# Fitting an antibody to an FeS cluster biogenesis protein

A lysine juts from a helix of our target, an FeS cluster biogenesis domain-containing protein from Chlamydiota, offering a greasy stalk and a charged tip. The binder is an antibody Fv, numbered sequentially along each chain.

Target: MSITARAAKKYLDILQEDGKPGWGIRFEERMAGCSGFEYVLDFSEKAEENDEVFVSNGIEIHVEKNMVPRLLGSEIDYVDGLQGAGFKISNPNVRSSCGCGSSHNY

Starting design: VH: QVQLVQSGAEVKKPGASVKVSCKASGYTSTTDHMVWVRQAPGQGLEWMGDLFYKNGNTFYSENFKGRVTMTRDTSTSTVYMELSSLRSEDTAVYYCARIGGTSLGDTHWGQGTLVTVSS VL: DIQMTQSPSSLSASVGDRVTITCQASQDIEFALSWYQQKPGKAPKLLIYYADYLGDGVPSRFSGSGSGQDYTLTISSLQPEDFATYYCLQSVERPHTFGQGTKLEIK

Computed backbone of the complex, before any changes:
């Protein structure tokens, strides 16, 4: 599990604005419409007992141990383009996608 | 409070090895990267490598690859750096730390360990 | 490897002066830039992380800025205790690399 330096910077800025200094990020996958899955990024004050913890670019990434095999090797990036800005997840384990927005979770 | 306390100064002959310890007291997180940095007399800082404390995974600078080994002992909250095949240009102060711009603003450094390599 | 070049290599300034030190990376380091202060005989101390966040307990006269390849440390009103050598460090990729250092002497 990793996060790019620019995504880590953006996340630190969000934590500062929300008054949550030192919080990690929860990364999970849940079932959704046409592709069957979507990614969820959420605030995480601290890791839970059944979490695996990854550290990348100063950010703790908390993932439930049961989800690790599906999410391992994922990268959290941040893009700021003409079509909008947001966190974008890439996952090398994904075989196909239907084009639904899997990187839009806030 | 986290404090990093390093082992004492060492004098070695060329070709020997040195093992420097770095013990954390008050240390409560297993998710830190522990970093080793050295500084030759009158010189700047040189990153040697790091160790992820939770699982012991390491990355070494190419300048030291093959001569440096970093390990940890979770039962004593201690990390070690061993440098083999010492040369006179390895004379330096060796620091352990949490660094790398990862930060939480809460970076700690050991006091440094002088290693002198002389014939 | 990413090369970090600091400017100037040394400078002298008076108490109360505004001091600026720059660090240039050989490629985009995506804000993964920290500044360290080191006094003679002491371990380095974190000043700034992620280009512009203050380290814990660091006085507000220190500030950082920059993006891409170009980063700046500023001391808004120099104090006698700021006499030290300053280093930048990139951590966007391994091996992490320090700048060569900037020695600040108080006149």

That lysine, target Lys9, initially meets light Phe31, Tyr50, Asp52 and Tyr53, while the heavy chain reaches target Val55 and Glu60 on nearby strands. However plausible they seem, all structures and binding effects here are computed rather than measured.

## 1. Light Tyr50Glu

Problem: Is the light Tyr50Glu variant expected to keep, gain or lose binding?

Solution: Likely to lose binding, heavily. In CDR-L2, the tyrosine lies against target Ala5, Lys9 and Leu12 and hydrogen-bonds to the Asn57 backbone. Glutamate yields no reliable pose, perhaps because a charge suits this largely nonpolar patch poorly.

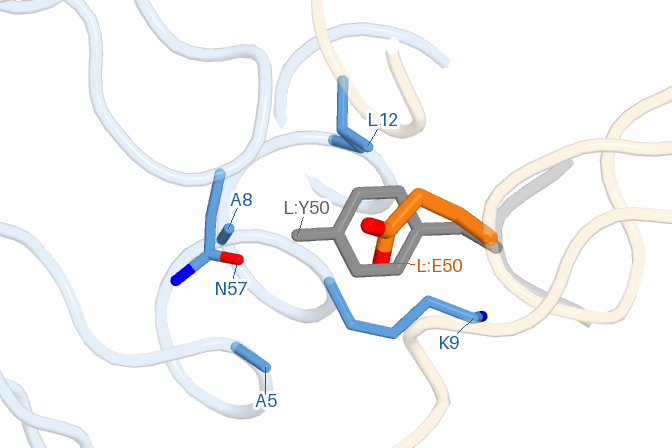
Light Tyr50Glu overlaid on the earlier pose, old side chain gray, new orange, and target Ala5, Ala8, Lys9, Leu12 and Asn57 blue. Each close-up shows one of several predicted models, with close polar atoms joined by dashes; a bond that most other predictions lack is treated as absent in the text.

## 2. Light Tyr50Gln

Problem: Is predicted binding worse or better with light Tyr50Gln?

Solution: Far worse. Again the antibody cannot be placed with confidence. Glutamine is neutral, so the trouble probably extends beyond charge to the missing ring.

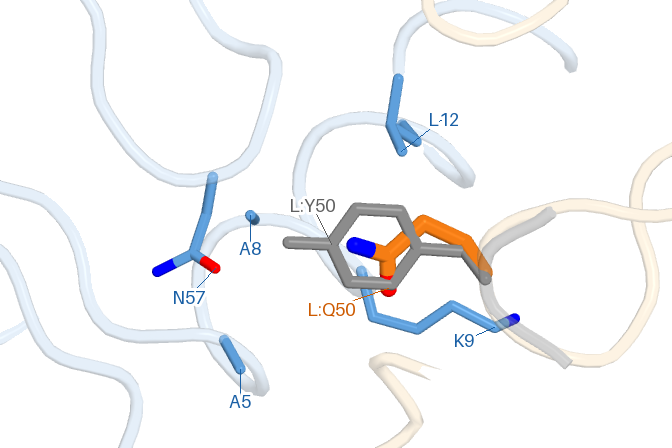
Light Tyr50Gln with target Ala5, Ala8, Lys9, Leu12 and Asn57.

## 3. Light Tyr50Phe

Problem: Predicted gain, loss or no change from light Tyr50Phe?

Solution: A large gain. Phenylalanine gives up the hydrogen bond but still covers target Ala5, Lys9 and Leu12, and now nestles against Ala8 and Asn57. The ring apparently fits better without its hydroxyl. This variant becomes the working design, the baseline for further changes.

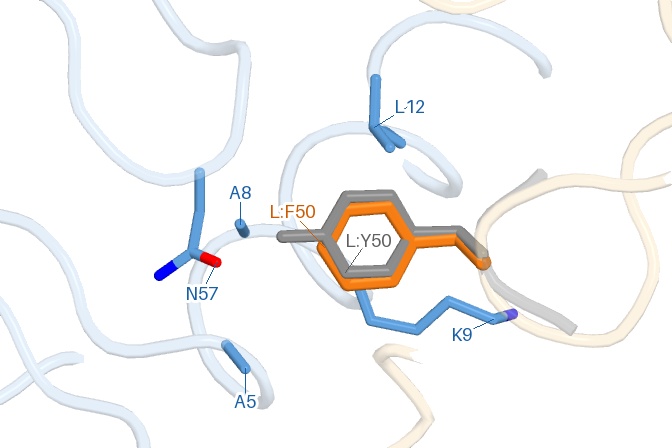
Light Tyr50Phe with target Ala5, Ala8, Lys9, Leu12 and Asn57.

## 4. Heavy Thr102Ser

Problem: Should we expect heavy Thr102Ser to keep, gain or lose binding?

Solution: Likely to keep it. Either CDR-H3 residue rests on target Glu60, so threonine's methyl seems dispensable. Elsewhere, light Asp52 now sits near the similarly charged target Asp13. The change is not adopted.

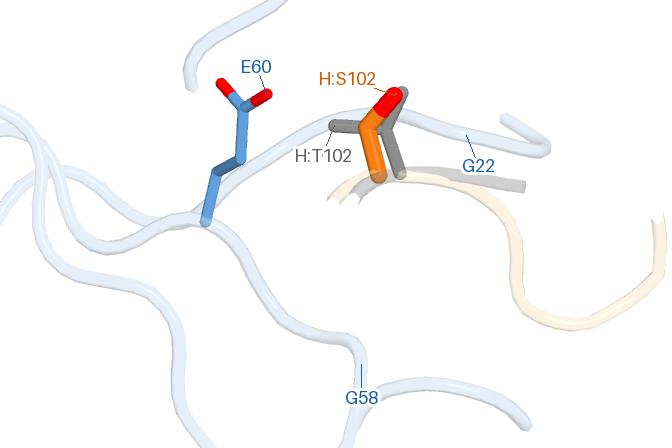
Heavy Thr102Ser with target Gly22, Gly58 and Glu60.

## 5. Light Ser91Ala

Problem: Is modelled binding worse or better with light Ser91Ala?

Solution: Neither; about the same. Both CDR-L3 residues only graze target Asn57. Heavy Thr31 loses its hydrogen bond to target Glu60, and heavy His33 its contact with target Val55, at no evident cost. Serine stays.

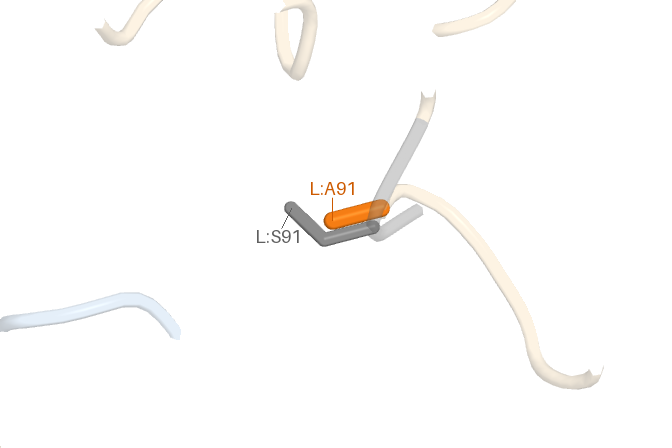
Light Ser91Ala, with no target residue close enough to draw.

## 6. Heavy Gly101Ser

Problem: Computed gain, loss or no change from heavy Gly101Ser?

Solution: Essentially no change. This CDR-H3 glycine skims target Val55, Gly58, Ile59 and Glu60. Serine presses against Val55 and Glu60 and hydrogen-bonds to the latter, yet the added contacts bring no clear benefit. Glycine remains.

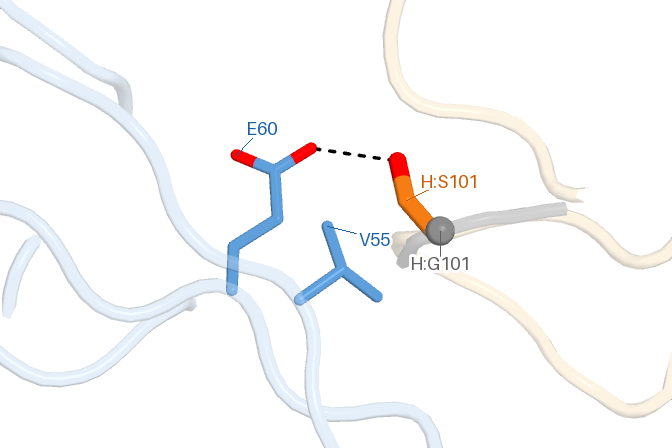
Heavy Gly101Ser with target Val55 and Glu60.

## 7. Light Tyr53Lys

Problem: Is light Tyr53Lys expected to keep, gain or lose binding?

Solution: Likely to lose a great deal. The CDR-L2 tyrosine covers target Lys9 and Leu12, hydrogen-bonding to Asp13 and the helix backbone. Lysine makes a salt bridge with target Asp13 and a hydrogen bond to Gln16, but brings positive charge beside target Lys9, while light Asp52 nears target Asp13. Repulsion and the lost ring probably outweigh the new bonds.

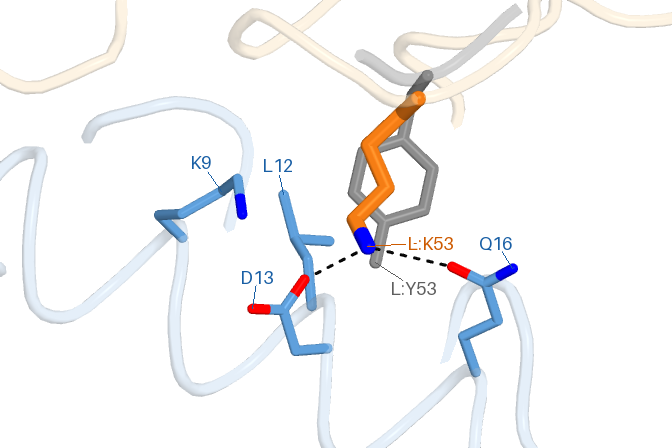
Light Tyr53Lys with target Lys9, Leu12, Asp13 and Gln16.

## 8. Light Val92Ile

Problem: Is predicted binding worse or better with light Val92Ile?

Solution: Much worse. In CDR-L3, valine brushes target Ala5, whereas isoleucine leans on it. Light Glu30 loses its own contact with Ala5 and its hydrogen bond to the target Arg6 backbone, suggesting that the extra bulk displaces a useful neighbor.

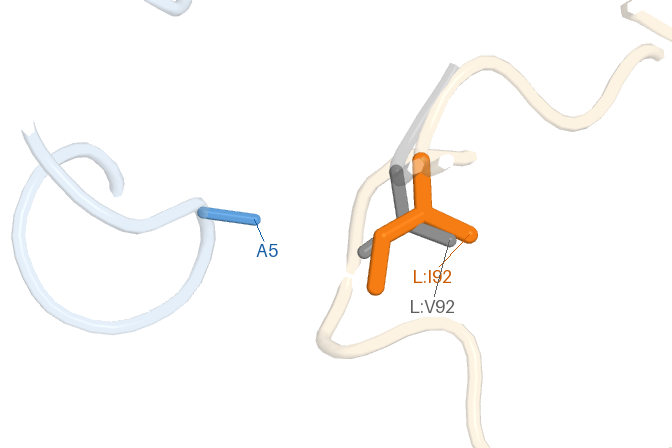
Light Val92Ile with target Ala5.

## 9. Light Phe50Lys

Problem: Predicted gain, loss or no change from light Phe50Lys?

Solution: A large loss. With the ring gone from the target helix, no trustworthy pose emerges. A positive charge is plausibly unwelcome on a greasy patch beside target Lys9.

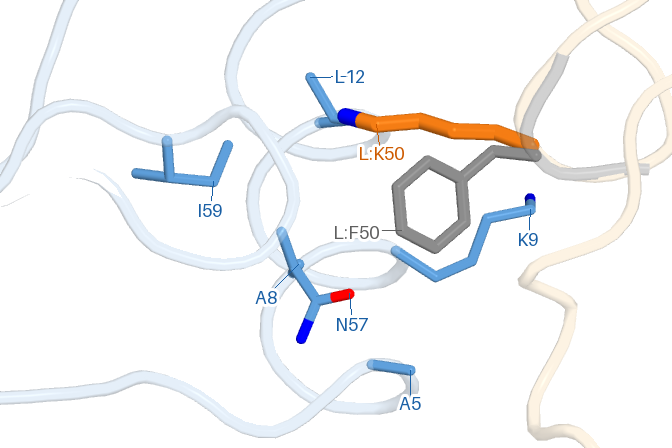
Light Phe50Lys overlaid on the earlier pose, with target Ala5, Ala8, Lys9, Leu12, Asn57 and Ile59.

## 10. Heavy Gly101Ile

Problem: Should we expect heavy Gly101Ile to keep, gain or lose binding?

Solution: Likely to lose binding, by a wide margin. Isoleucine settles on target Val55, but heavy His33 comes off it. Heavy Thr31 also loses its bond to target Glu60, and light Phe50 its contact with target Asn57. A space that accepts serine seems too tight for isoleucine.

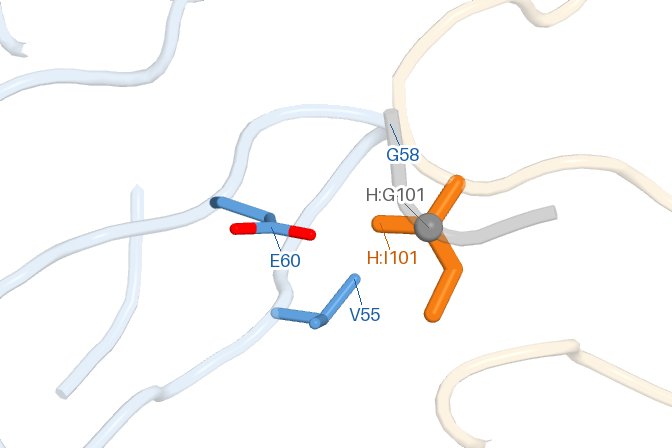
Heavy Gly101Ile with target Val55, Gly58 and Glu60.

## 11. Heavy His33Tyr + Thr102Ser

Problem: Is modelled binding worse or better with heavy His33Tyr + Thr102Ser?

Solution: Better. In CDR-H1, tyrosine meets target Val55 as histidine did, while serine stays against target Glu60 and adds a hydrogen bond. Thr102Ser alone was neutral, so the benefit presumably comes from tyrosine or from the pairing. Both changes enter the working design.

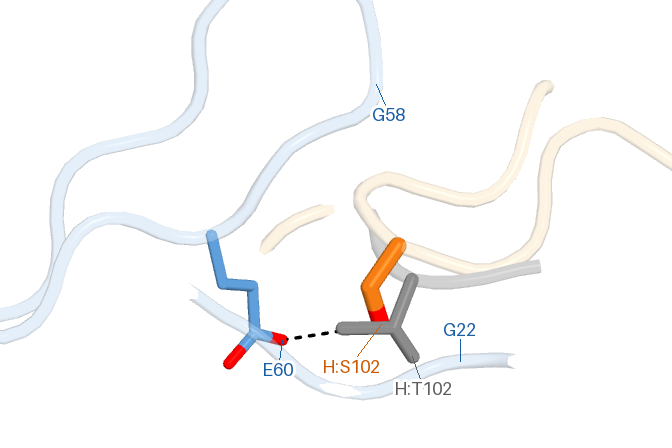
Heavy Thr102Ser with target Gly22, Gly58 and Glu60.

## 12. Light Ser91Ala

Problem: Computed gain, loss or no change from light Ser91Ala in this updated design?

Solution: No real change, again. Either side chain makes only glancing contact with target Asn57, and serine is retained.

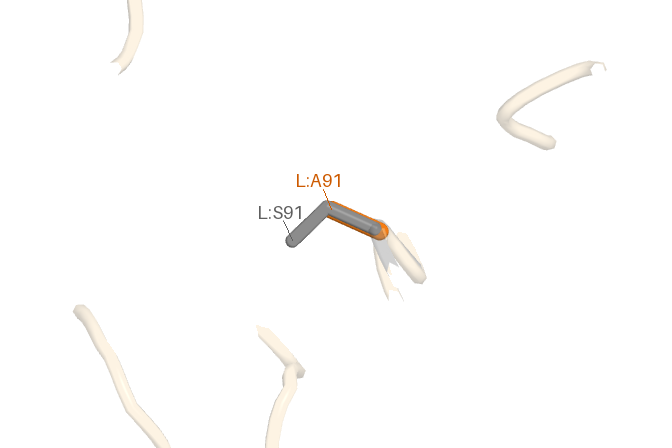
Light Ser91Ala, with no target residue within drawing range.

## 13. Heavy Phe52Pro

Problem: Is heavy Phe52Pro expected to keep, gain or lose binding?

Solution: Likely to keep it. The CDR-H2 ring's contact with target Val55 disappears, as does heavy Lys54's hydrogen bond to the target Val53 backbone. The contacts do not explain this tolerance. Phenylalanine stays.

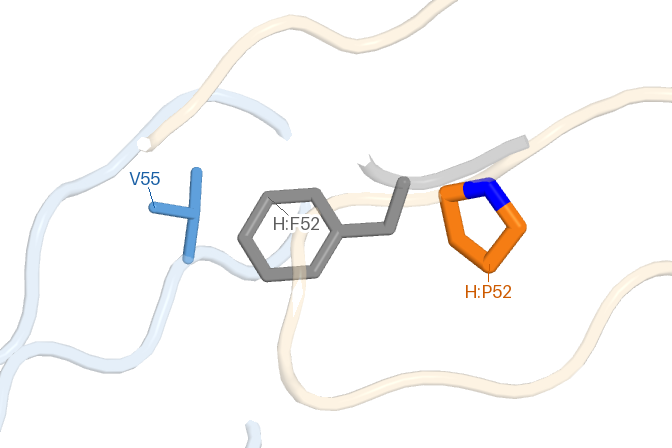
Heavy Phe52Pro with target Val55.

## 14. Heavy Tyr33Leu + Leu104Gln

Problem: Is predicted binding worse or better with heavy Tyr33Leu + Leu104Gln?

Solution: Worse. Heavy Leu33 lacks the tyrosine's hold on target Val55. In CDR-H3, Gln104 keeps contact with target Gly58 and adds a hydrogen bond to the Asn57 backbone, but heavy Ser102 lets go of target Glu60. Either change could be responsible, and neither is kept.

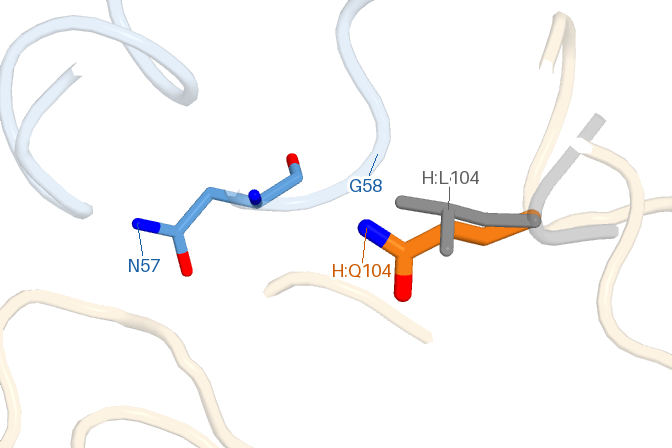
Heavy Leu104Gln with target Asn57 and Gly58.

## 15. Heavy Thr107Val

Problem: Predicted gain, loss or no change from heavy Thr107Val?

Solution: Gain. Neither residue consistently touches the target, but heavy Leu104 now reaches target Asn57. Replacing a hydroxyl with a methyl may help indirectly by adjusting CDR-H3. The change joins the working design.

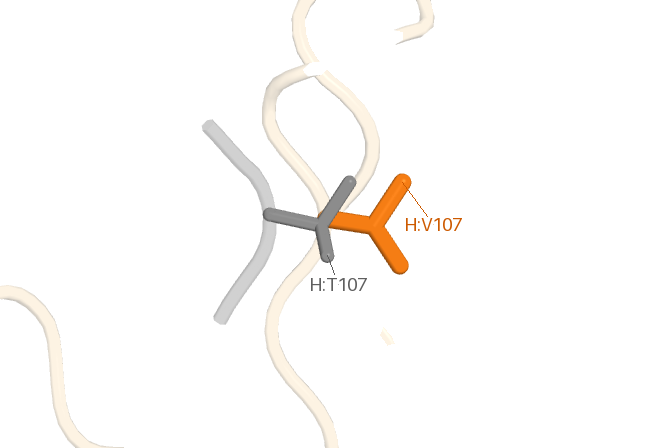
Heavy Thr107Val, with no target residue near enough to show.

## 16. Light Phe31Asn

Problem: Should we expect light Phe31Asn to keep, gain or lose binding?

Solution: Likely to lose binding, sharply. The CDR-L1 ring lies against target Lys9, whereas asparagine finds no lasting contact. The pose shifts, costing heavy Ser102 its packing against target Glu60 and light Tyr53 its bond to the target Leu12 backbone. Separating light Asp52 from target Asp13 does not compensate. The ring probably helps seat the antibody, and it stays.

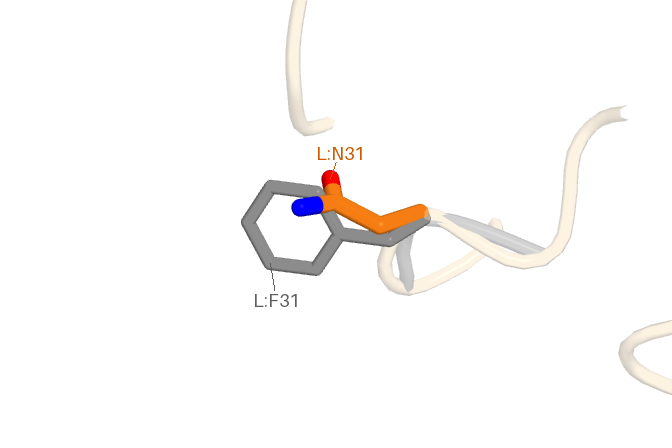
Light Phe31Asn, with the old binder overlaid on the new pose and no target residue close enough to draw.

## What the predictions favor

The best design combines light Tyr50Phe with heavy His33Tyr + Thr102Ser + Thr107Val. It is predicted to bind far better than the start, with a confidently modelled interface.

Final design: VH: QVQLVQSGAEVKKPGASVKVSCKASGYTSTTDYMVWVRQAPGQGLEWMGDLFYKNGNTFYSENFKGRVTMTRDTSTSTVYMELSSLRSEDTAVYYCARIGGSSLGDVHWGQGTLVTVSS VL: DIQMTQSPSSLSASVGDRVTITCQASQDIEFALSWYQQKPGKAPKLLIYFADYLGDGVPSRFSGSGSGQDYTLTISSLQPEDFATYYCLQSVERPHTFGQGTKLEIK

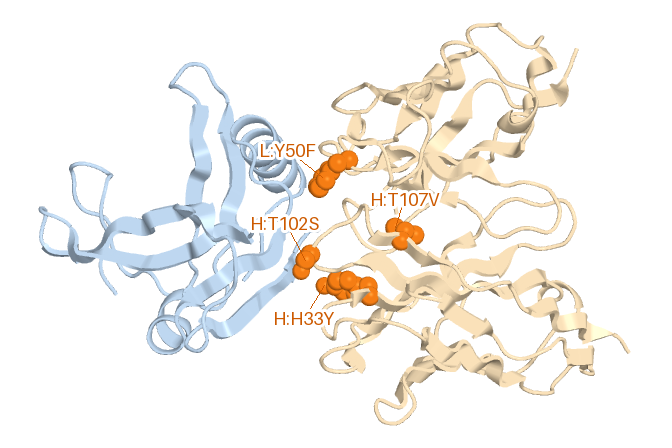
The final complex, target pale blue and binder pale orange, with changed side chains as orange spheres.

On the target helix, the predictions favor aromatic rings around Lys9: light Phe31, Phe50 and Tyr53, the last also hydrogen-bonding to target Asp13. Acidic light Glu30 and Asp52 add salt bridges to target Arg6 and Lys9, respectively.

On the target's strands and loop, they favor small, polar heavy Ser102 against Glu60 and nonpolar heavy Leu104 over Asn57 and Gly58, with heavy Val107 apparently assisting indirectly. Heavy Thr31 and Phe52 cover target Val55, though Phe52 appears replaceable. Heavy Tyr33 is favored alongside Ser102, although it is not among the final model's steady contacts.

The predictions argue against trading those light-chain rings for polar or charged side chains, and against crowding heavy 101 or light 92 with isoleucine. A new contact can cost more than it adds when it unsettles existing ones.